# A minibinder for a DUF1289 domain-containing protein

The binder covers a surface built from a long loop and the short helix that follows it. The loop offers exposed backbone, while the helix presents a mix of hydrophobic and small polar side chains. The target is a DUF1289 domain-containing protein from Burkholderiales, possibly a single domain of it, and the binder has 74 residues.

Target sequence: MSRTVTLQAARARQPGVVAPSPCISVCRLDDGNSHCVGCHRTLTEISAWSRLDDEAKLAVWRDIEARQGIAP

Starting binder: SIHILPVGGGLLVIAKRKDVDEAARILKKGFEAEDAAIVPLKDPNRDLIVLNYKDKNGKPRVQIIPVIIVDPNN

Folding the sequences together gives this model.
């Protein structure tokens, strides 16, 4: 049904966190290893996540939403 | 059964294909990782588990853990 991953929903799951991780469990990359099937991040974005500040994490969230066709 | 073995300066997972997701969950919990990813390789008997976490001093780290997939009938 809904495979959309939005910052709003992630914030609802983790109140008080400005840029929560989009991954709820474990990410599995698709057959081409381009994006996680569940969170829509690239492997580079996943690998970098813990060292990003909130501003950079929010930039990744904008890319995640854009990949799904979600306008800001 | 899932075997998580120390090798050199890292870890190795030996598991059945059906257990790789659980192995990743165990490792994610054990490292208190923020993210865990399973990366399939061209070899169907090998995956990588990539974890990002913060060490005891709060420094961000990435661990890459090779997986050897074993089938009881192989």
């Amino acid at each position: 049904m809904s495979r959309t991953v939005t910052l709003q929903a992630a914030r609802a799951r983790q109140p008080g966190v400005v840029a929560p991780s989009p991954c709820i469990s474990v990410c599995r990359l698709d057959d081409g290893n381009s994006h996680c099937v569940g969170c829509h991040r690239t492997l580079t974005e996943i690998s970098a996540w813990s060292r990003l500040d909130d501003e950079a994490k929010l930039a990744v969230w904008r890319d995640i939403e854009a990949r799904q066709g979600i306008a800001p | 059964s899932i075997h998580i073995l120390p090798v050199g300066g890292g870890l190795l997972v030996i598991a059945k294909r059906k257990d790789v997701d659980e192995a990743a969950r165990i490792l994610k919990k054990g490292f208190e990782a923020e993210d865990a990813a399973i990366v399939p390789l061209k070899d169907p008997n090998r995956d990588l588990i990539v974890l990002n976490y913060k060490d005891k001093n709060g420094k961000p780290r990435v661990q890459i853990i090779p997986v050897i997939i074993v089938d009881p009938n192989n």

All structures here are computed, and every change in binding is a prediction rather than a measurement.

In the starting model, the binder's third strand runs along the target loop, with binder Ala36 and Ile38 making backbone hydrogen bonds to target Cys27 and Leu29. The binder's first helix lies against target Ser25, Val26 and Arg28. Its third, fourth and fifth strands meet the target helix between Leu43 and Arg51. Every mutation is in the binder, and each variant is compared with the parent sequence, meaning the best design up to that point.

## N52D

Binding after N52D is predicted to be stronger. Binder Asn52, on the fourth strand, hydrogen bonds to target Ser50 and the backbone of target Ile46. Aspartate keeps the Ser50 bond, trades the Ile46 backbone for that of Ser50, and also rests against target Ser47.

A carboxylate is a good acceptor for a serine hydroxyl, which may explain the gain. It comes even though binder Glu34 loses its hydrogen bonds to target Trp49 and Ser50 and its salt bridge to target Lys57. N52D joins the parent sequence.

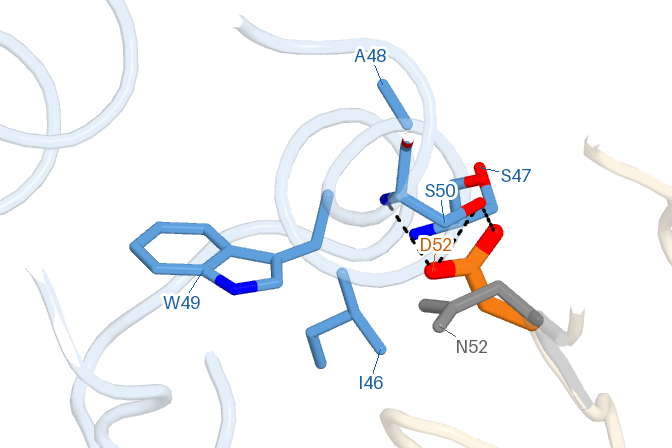
N52D beside target Ile46 to Ser50, with the old side chain in gray, the new one in orange and the target's residues in blue. These views use one predicted model apiece and draw its polar contacts as dashes; the text goes by what most predictions agree on, which may be fewer bonds.

## D52E

With D52E, the binder may well hold the target far less avidly, according to the prediction. The Asp52 contacts with target Ser47 and Ser50 give way to a complex that cannot be modelled reliably. Glutamate has the same charge and one more methylene, so reach probably matters here as well as charge. Asp52 stays.

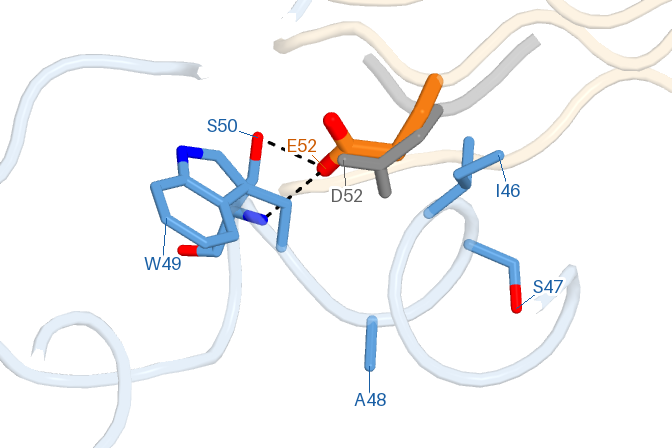
D52E with target Ile46, Ser47, Ala48, Trp49 and Ser50.

## D35E/D52R

For the D35E/D52R variant, the predicted affinity declines sharply. In the parent, binder Asp35 on the third strand hydrogen bonds to target Ser21, forms a salt bridge with target Arg41 and leans on target Ile46, while binder Asp52 engages target Ser50.

The variant has no trustworthy binding geometry. A long, positive arginine is an unlikely substitute for a short acid, but the two mutations cannot be judged separately here. Neither is kept.

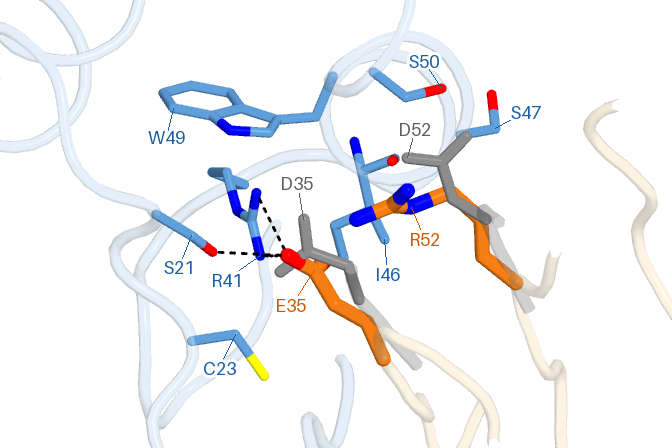
D35E and D52R with target Ser21, Arg41, Ile46, Ser50 and their neighbours.

## D52G

D52G seems to hurt binding in the model. Without a side chain, the position loses its hold on target Ser47 and Ser50 and makes no lasting contact. Binder Glu34 gains a backbone hydrogen bond to target Ser21, apparently too little to compensate. The parent is unchanged.

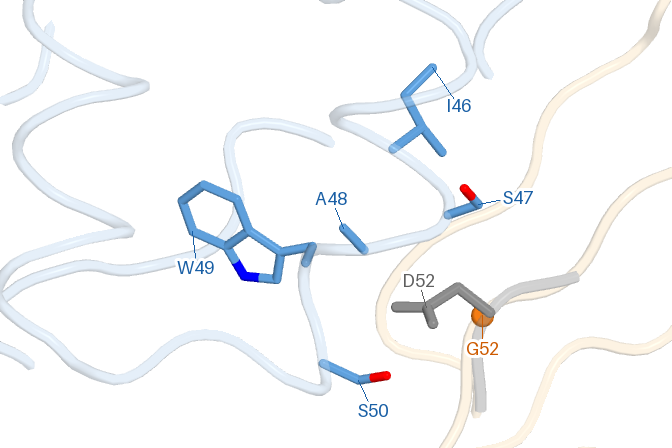
D52G with target residues Ile46 through Ser50.

## K28Q

Predicted binding after K28Q is about the same. Binder Lys28, on the first helix, hydrogen bonds to the backbone of target Ser25, whereas glutamine only grazes target Val26. The lysine's bond appears to be worth little, perhaps because water can satisfy the same groups. Lys28 remains.

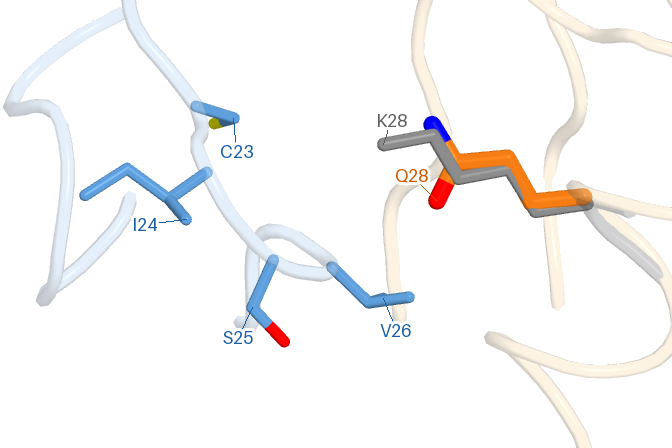
K28Q near target Cys23, Ile24, Ser25 and Val26.

## K54L

With K54L, the binder is expected to bind much as before. Lysine and leucine at this fourth-strand position both lie against target Ser50. The contact probably needs only the hydrocarbon part of the side chain, with little role for the charge. The mutation is not adopted.

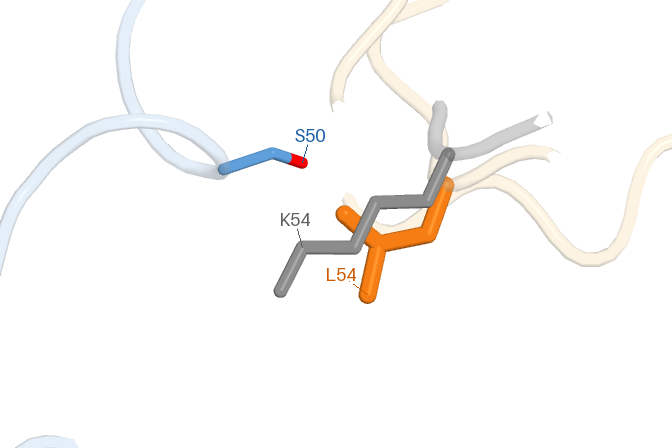
K54L beside target Ser50.

## D35E/P60A

For the D35E/P60A variant, the computed affinity improves greatly. Binder Glu35 preserves the aspartate's hydrogen bond to target Ser21, salt bridge to Arg41 and contact with Ile46. It also lies against target Trp49, which binder Glu34 stops touching. On the fifth strand, binder Pro60 contacts target Ser50 and Arg51, and alanine retains only Arg51.

The extra methylene of glutamate may let it cover hydrophobic surface while its carboxylate still reaches its polar partners. This variant alone cannot divide the credit, and both mutations enter the parent sequence.

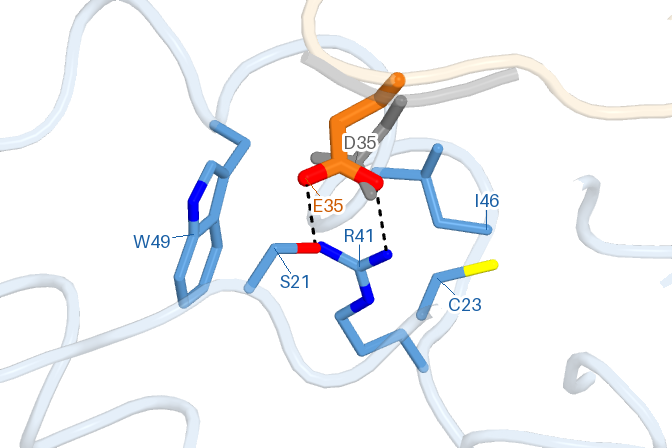
D35E among target Ser21, Cys23, Arg41, Ile46 and Trp49.

## Y53F

Y53F seems not to matter for predicted binding. Either ring at this fourth-strand position only brushes target Ser50, so the tyrosine hydroxyl has no evident job at the interface. The parent keeps Tyr53.

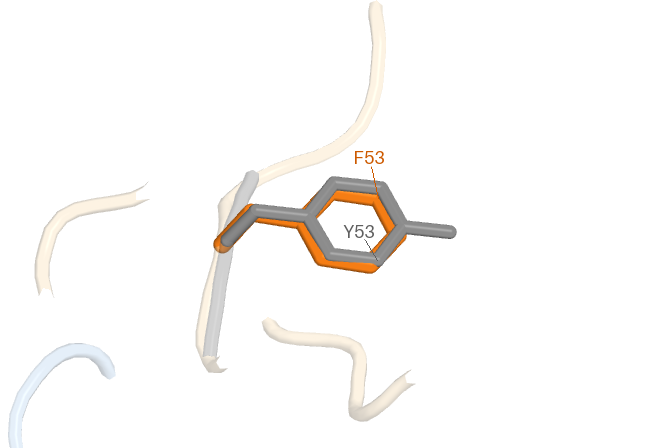
Y53F, with no target residue near enough to be drawn.

## E35D/D52A

Binding after E35D/D52A is computed to be much weaker. Back at aspartate, binder position 35 still reaches target Ser21, Arg41 and Trp49 but no longer touches Ile46. Binder Ala52 keeps contact with target Ser47 and a backbone hydrogen bond to Ser50, but has no polar side chain to offer the serine.

Either loss could contribute. Binder Glu34 recovers contacts with target Trp49, Ser50 and Lys57 without rescuing the variant, and both mutations are dropped.

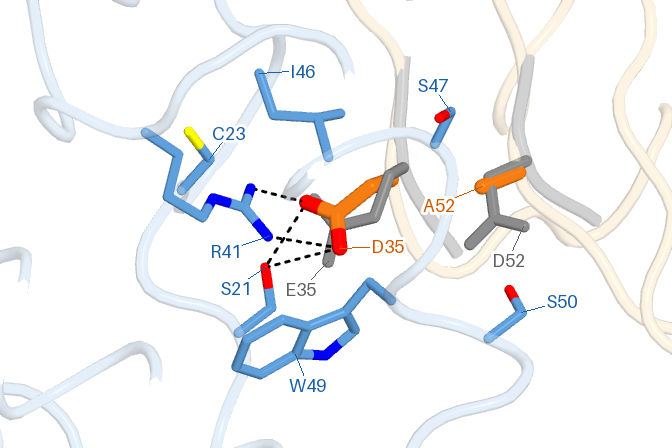
E35D and D52A with target Ser21, Arg41, Ile46, Ser47, Trp49 and Ser50.

## D52W

With D52W, the modelled binder may well grip the target far less avidly. Tryptophan spreads over target Leu43, Ile46 and Ser47, giving up the aspartate's hydrogen bonds to Ser50. Binder Ala37 loses target Ile46, and binder Val39 and Val50 lose target Leu43, although binder Glu34 gains a hydrogen bond to target Ser50.

The bulky ring appears to wedge the sheet away from the helix, displacing hydrophobic contacts that were already in place. Asp52 is retained.

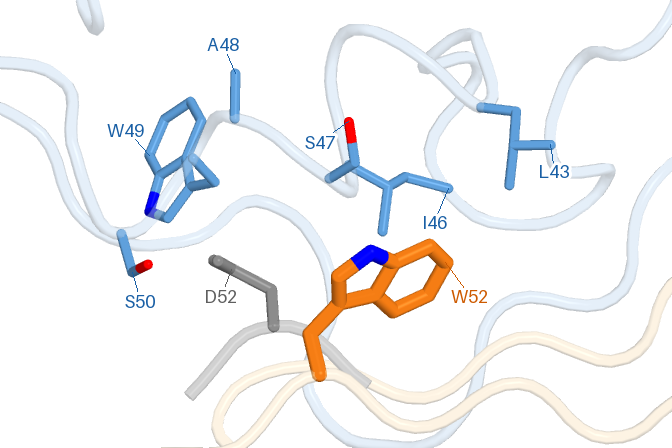
D52W with target Leu43 and Ile46 through Ser50.

## A36V/A60T

For the A36V/A60T variant, the expected affinity falls steeply. Like the alanine it replaces, binder Val36 sits against target Val26 and pairs its backbone with target Cys27. Binder Thr60 touches target Ser50 as well as Arg51, and binder Asp52 adds a hydrogen bond to the backbone of target Trp49.

These contacts do not explain the decline. Crowding by a branched side chain is possible, but neither mutation is tested alone. Both alanines stay.

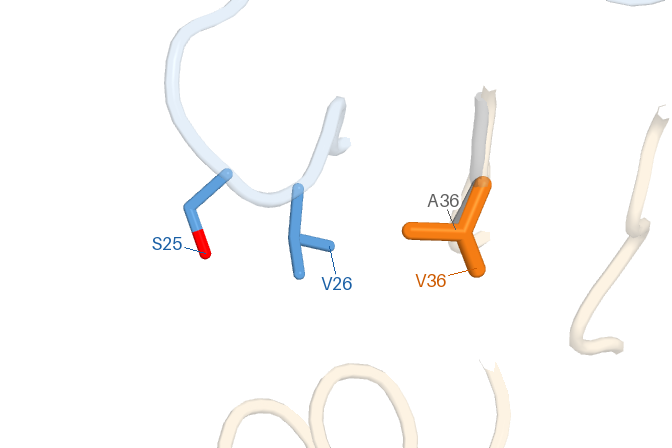
A36V next to target Ser25 and Val26.

## V62N

V62N seems to help binding, as modelled. Binder Val62, on the fifth strand, makes only glancing contact with target Ser47, while asparagine hydrogen bonds to that residue's backbone. An amide probably suits this polar stretch of helix better than a methyl group does. The variant comes out ahead despite losing a salt bridge between binder Asp47 and target Arg28, and V62N is carried forward.

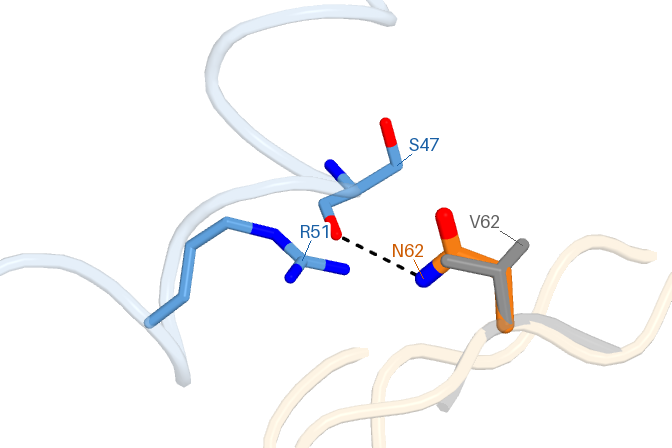
V62N with target Ser47 and Arg51.

## R25M

Binding after R25M is predicted to be essentially unchanged. Arginine and methionine at this position on the binder's first helix both lie against target Val26. A long aliphatic stem seems sufficient, with or without a charged tip. The parent keeps its arginine.

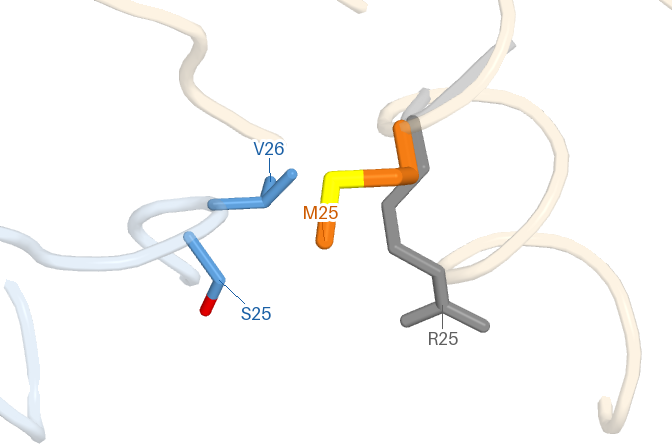
R25M beside target Ser25 and Val26.

## E34P

With E34P, the binder is expected to bind far less avidly. Binder Glu34 rests on target Ser50, whereas proline only skims target Ser21 and Ser50. Next door, binder Glu35 loses its contact with target Ile46.

Glu34 shed its own polar bonds earlier while predicted binding improved, so the backbone is the likelier cause. Proline restricts the chain and may bend the third strand enough to misplace Glu35. The mutation is set aside.

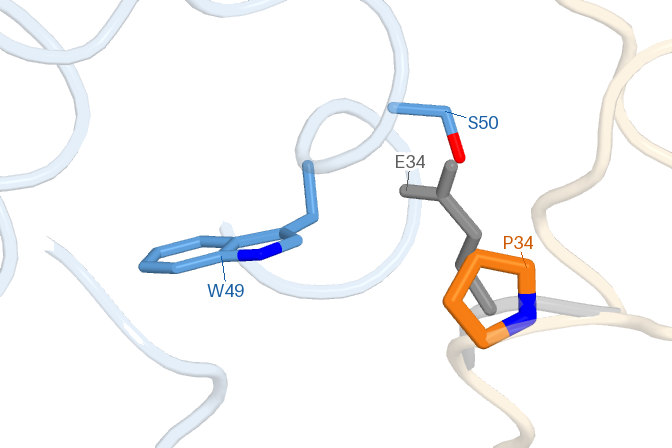
E34P near target Trp49 and Ser50.

## A60P

For the A60P variant, the predicted affinity holds about steady. In the current parent, binder Ala60 touches both target Ser50 and Arg51, and proline does the same. Since restoring the original residue makes little difference, the large gain from D35E/P60A most likely comes from Glu35, though Asn62 has been added since. Ala60 stays.

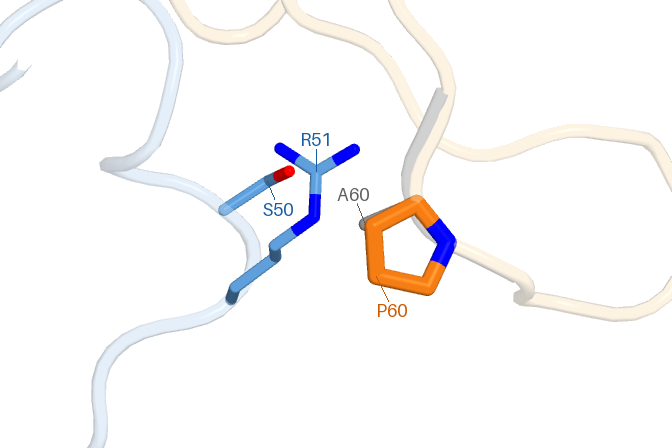
A60P with target Ser50 and Arg51.

## E35G

E35G seems to hurt predicted binding severely. Glycine removes the side chain that ties the third strand to target Ser21, Arg41, Ile46 and Trp49, and the model no longer settles on a dependable complex. Added backbone flexibility may also contribute. The result fits a role for Glu35 as an anchor, and the parent retains it.

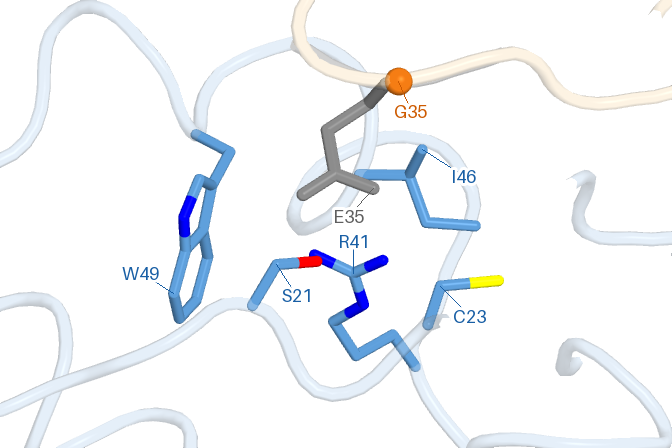
E35G laid onto the parent's pose, with target Ser21, Cys23, Arg41, Ile46 and Trp49.

## The resulting binder

The best design carries D35E/N52D/P60A/V62N. It is predicted to bind far better than the starting binder, and its interface is modelled with confidence.

Final binder: SIHILPVGGGLLVIAKRKDVDEAARILKKGFEAEEAAIVPLKDPNRDLIVLDYKDKNGKARNQIIPVIIVDPNN

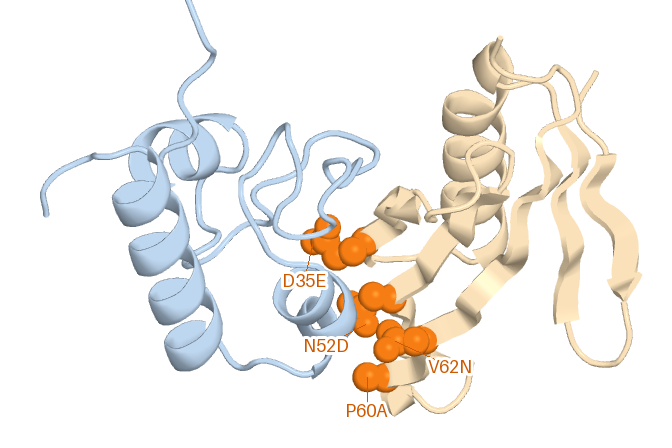
The whole final complex, with the target in pale blue, the binder in pale orange and the side chains that differ from the start as orange spheres.

## What this target wants

The predictions favor two acidic binder residues of different lengths. Position 35 does best as glutamate, which reaches target Ser21 and Arg41 while covering Ile46 and Trp49. Position 52 does best as aspartate, a short hydrogen-bond acceptor facing target Ser50. Nearby, asparagine is preferred to valine at binder position 62, where it reaches the backbone of target Ser47.

These side chains flank a core that the final model preserves. Binder Ala36 and Ile38 pair with the target loop's backbone, and binder Ala37, Val39 and Val50 cover target Ile46 and Leu43. That core is largely untested by single mutations. Binder positions 25, 28, 53 and 54 each tolerate the substitution tried, and position 60 accepts alanine or proline.

The models argue against lengthening, enlarging or removing the side chain at binder position 52, and against glycine at 35, proline at 34 and the combination A36V/A60T. They favor polar groups of the right reach on a sheet that stays close against the target's loop and helix.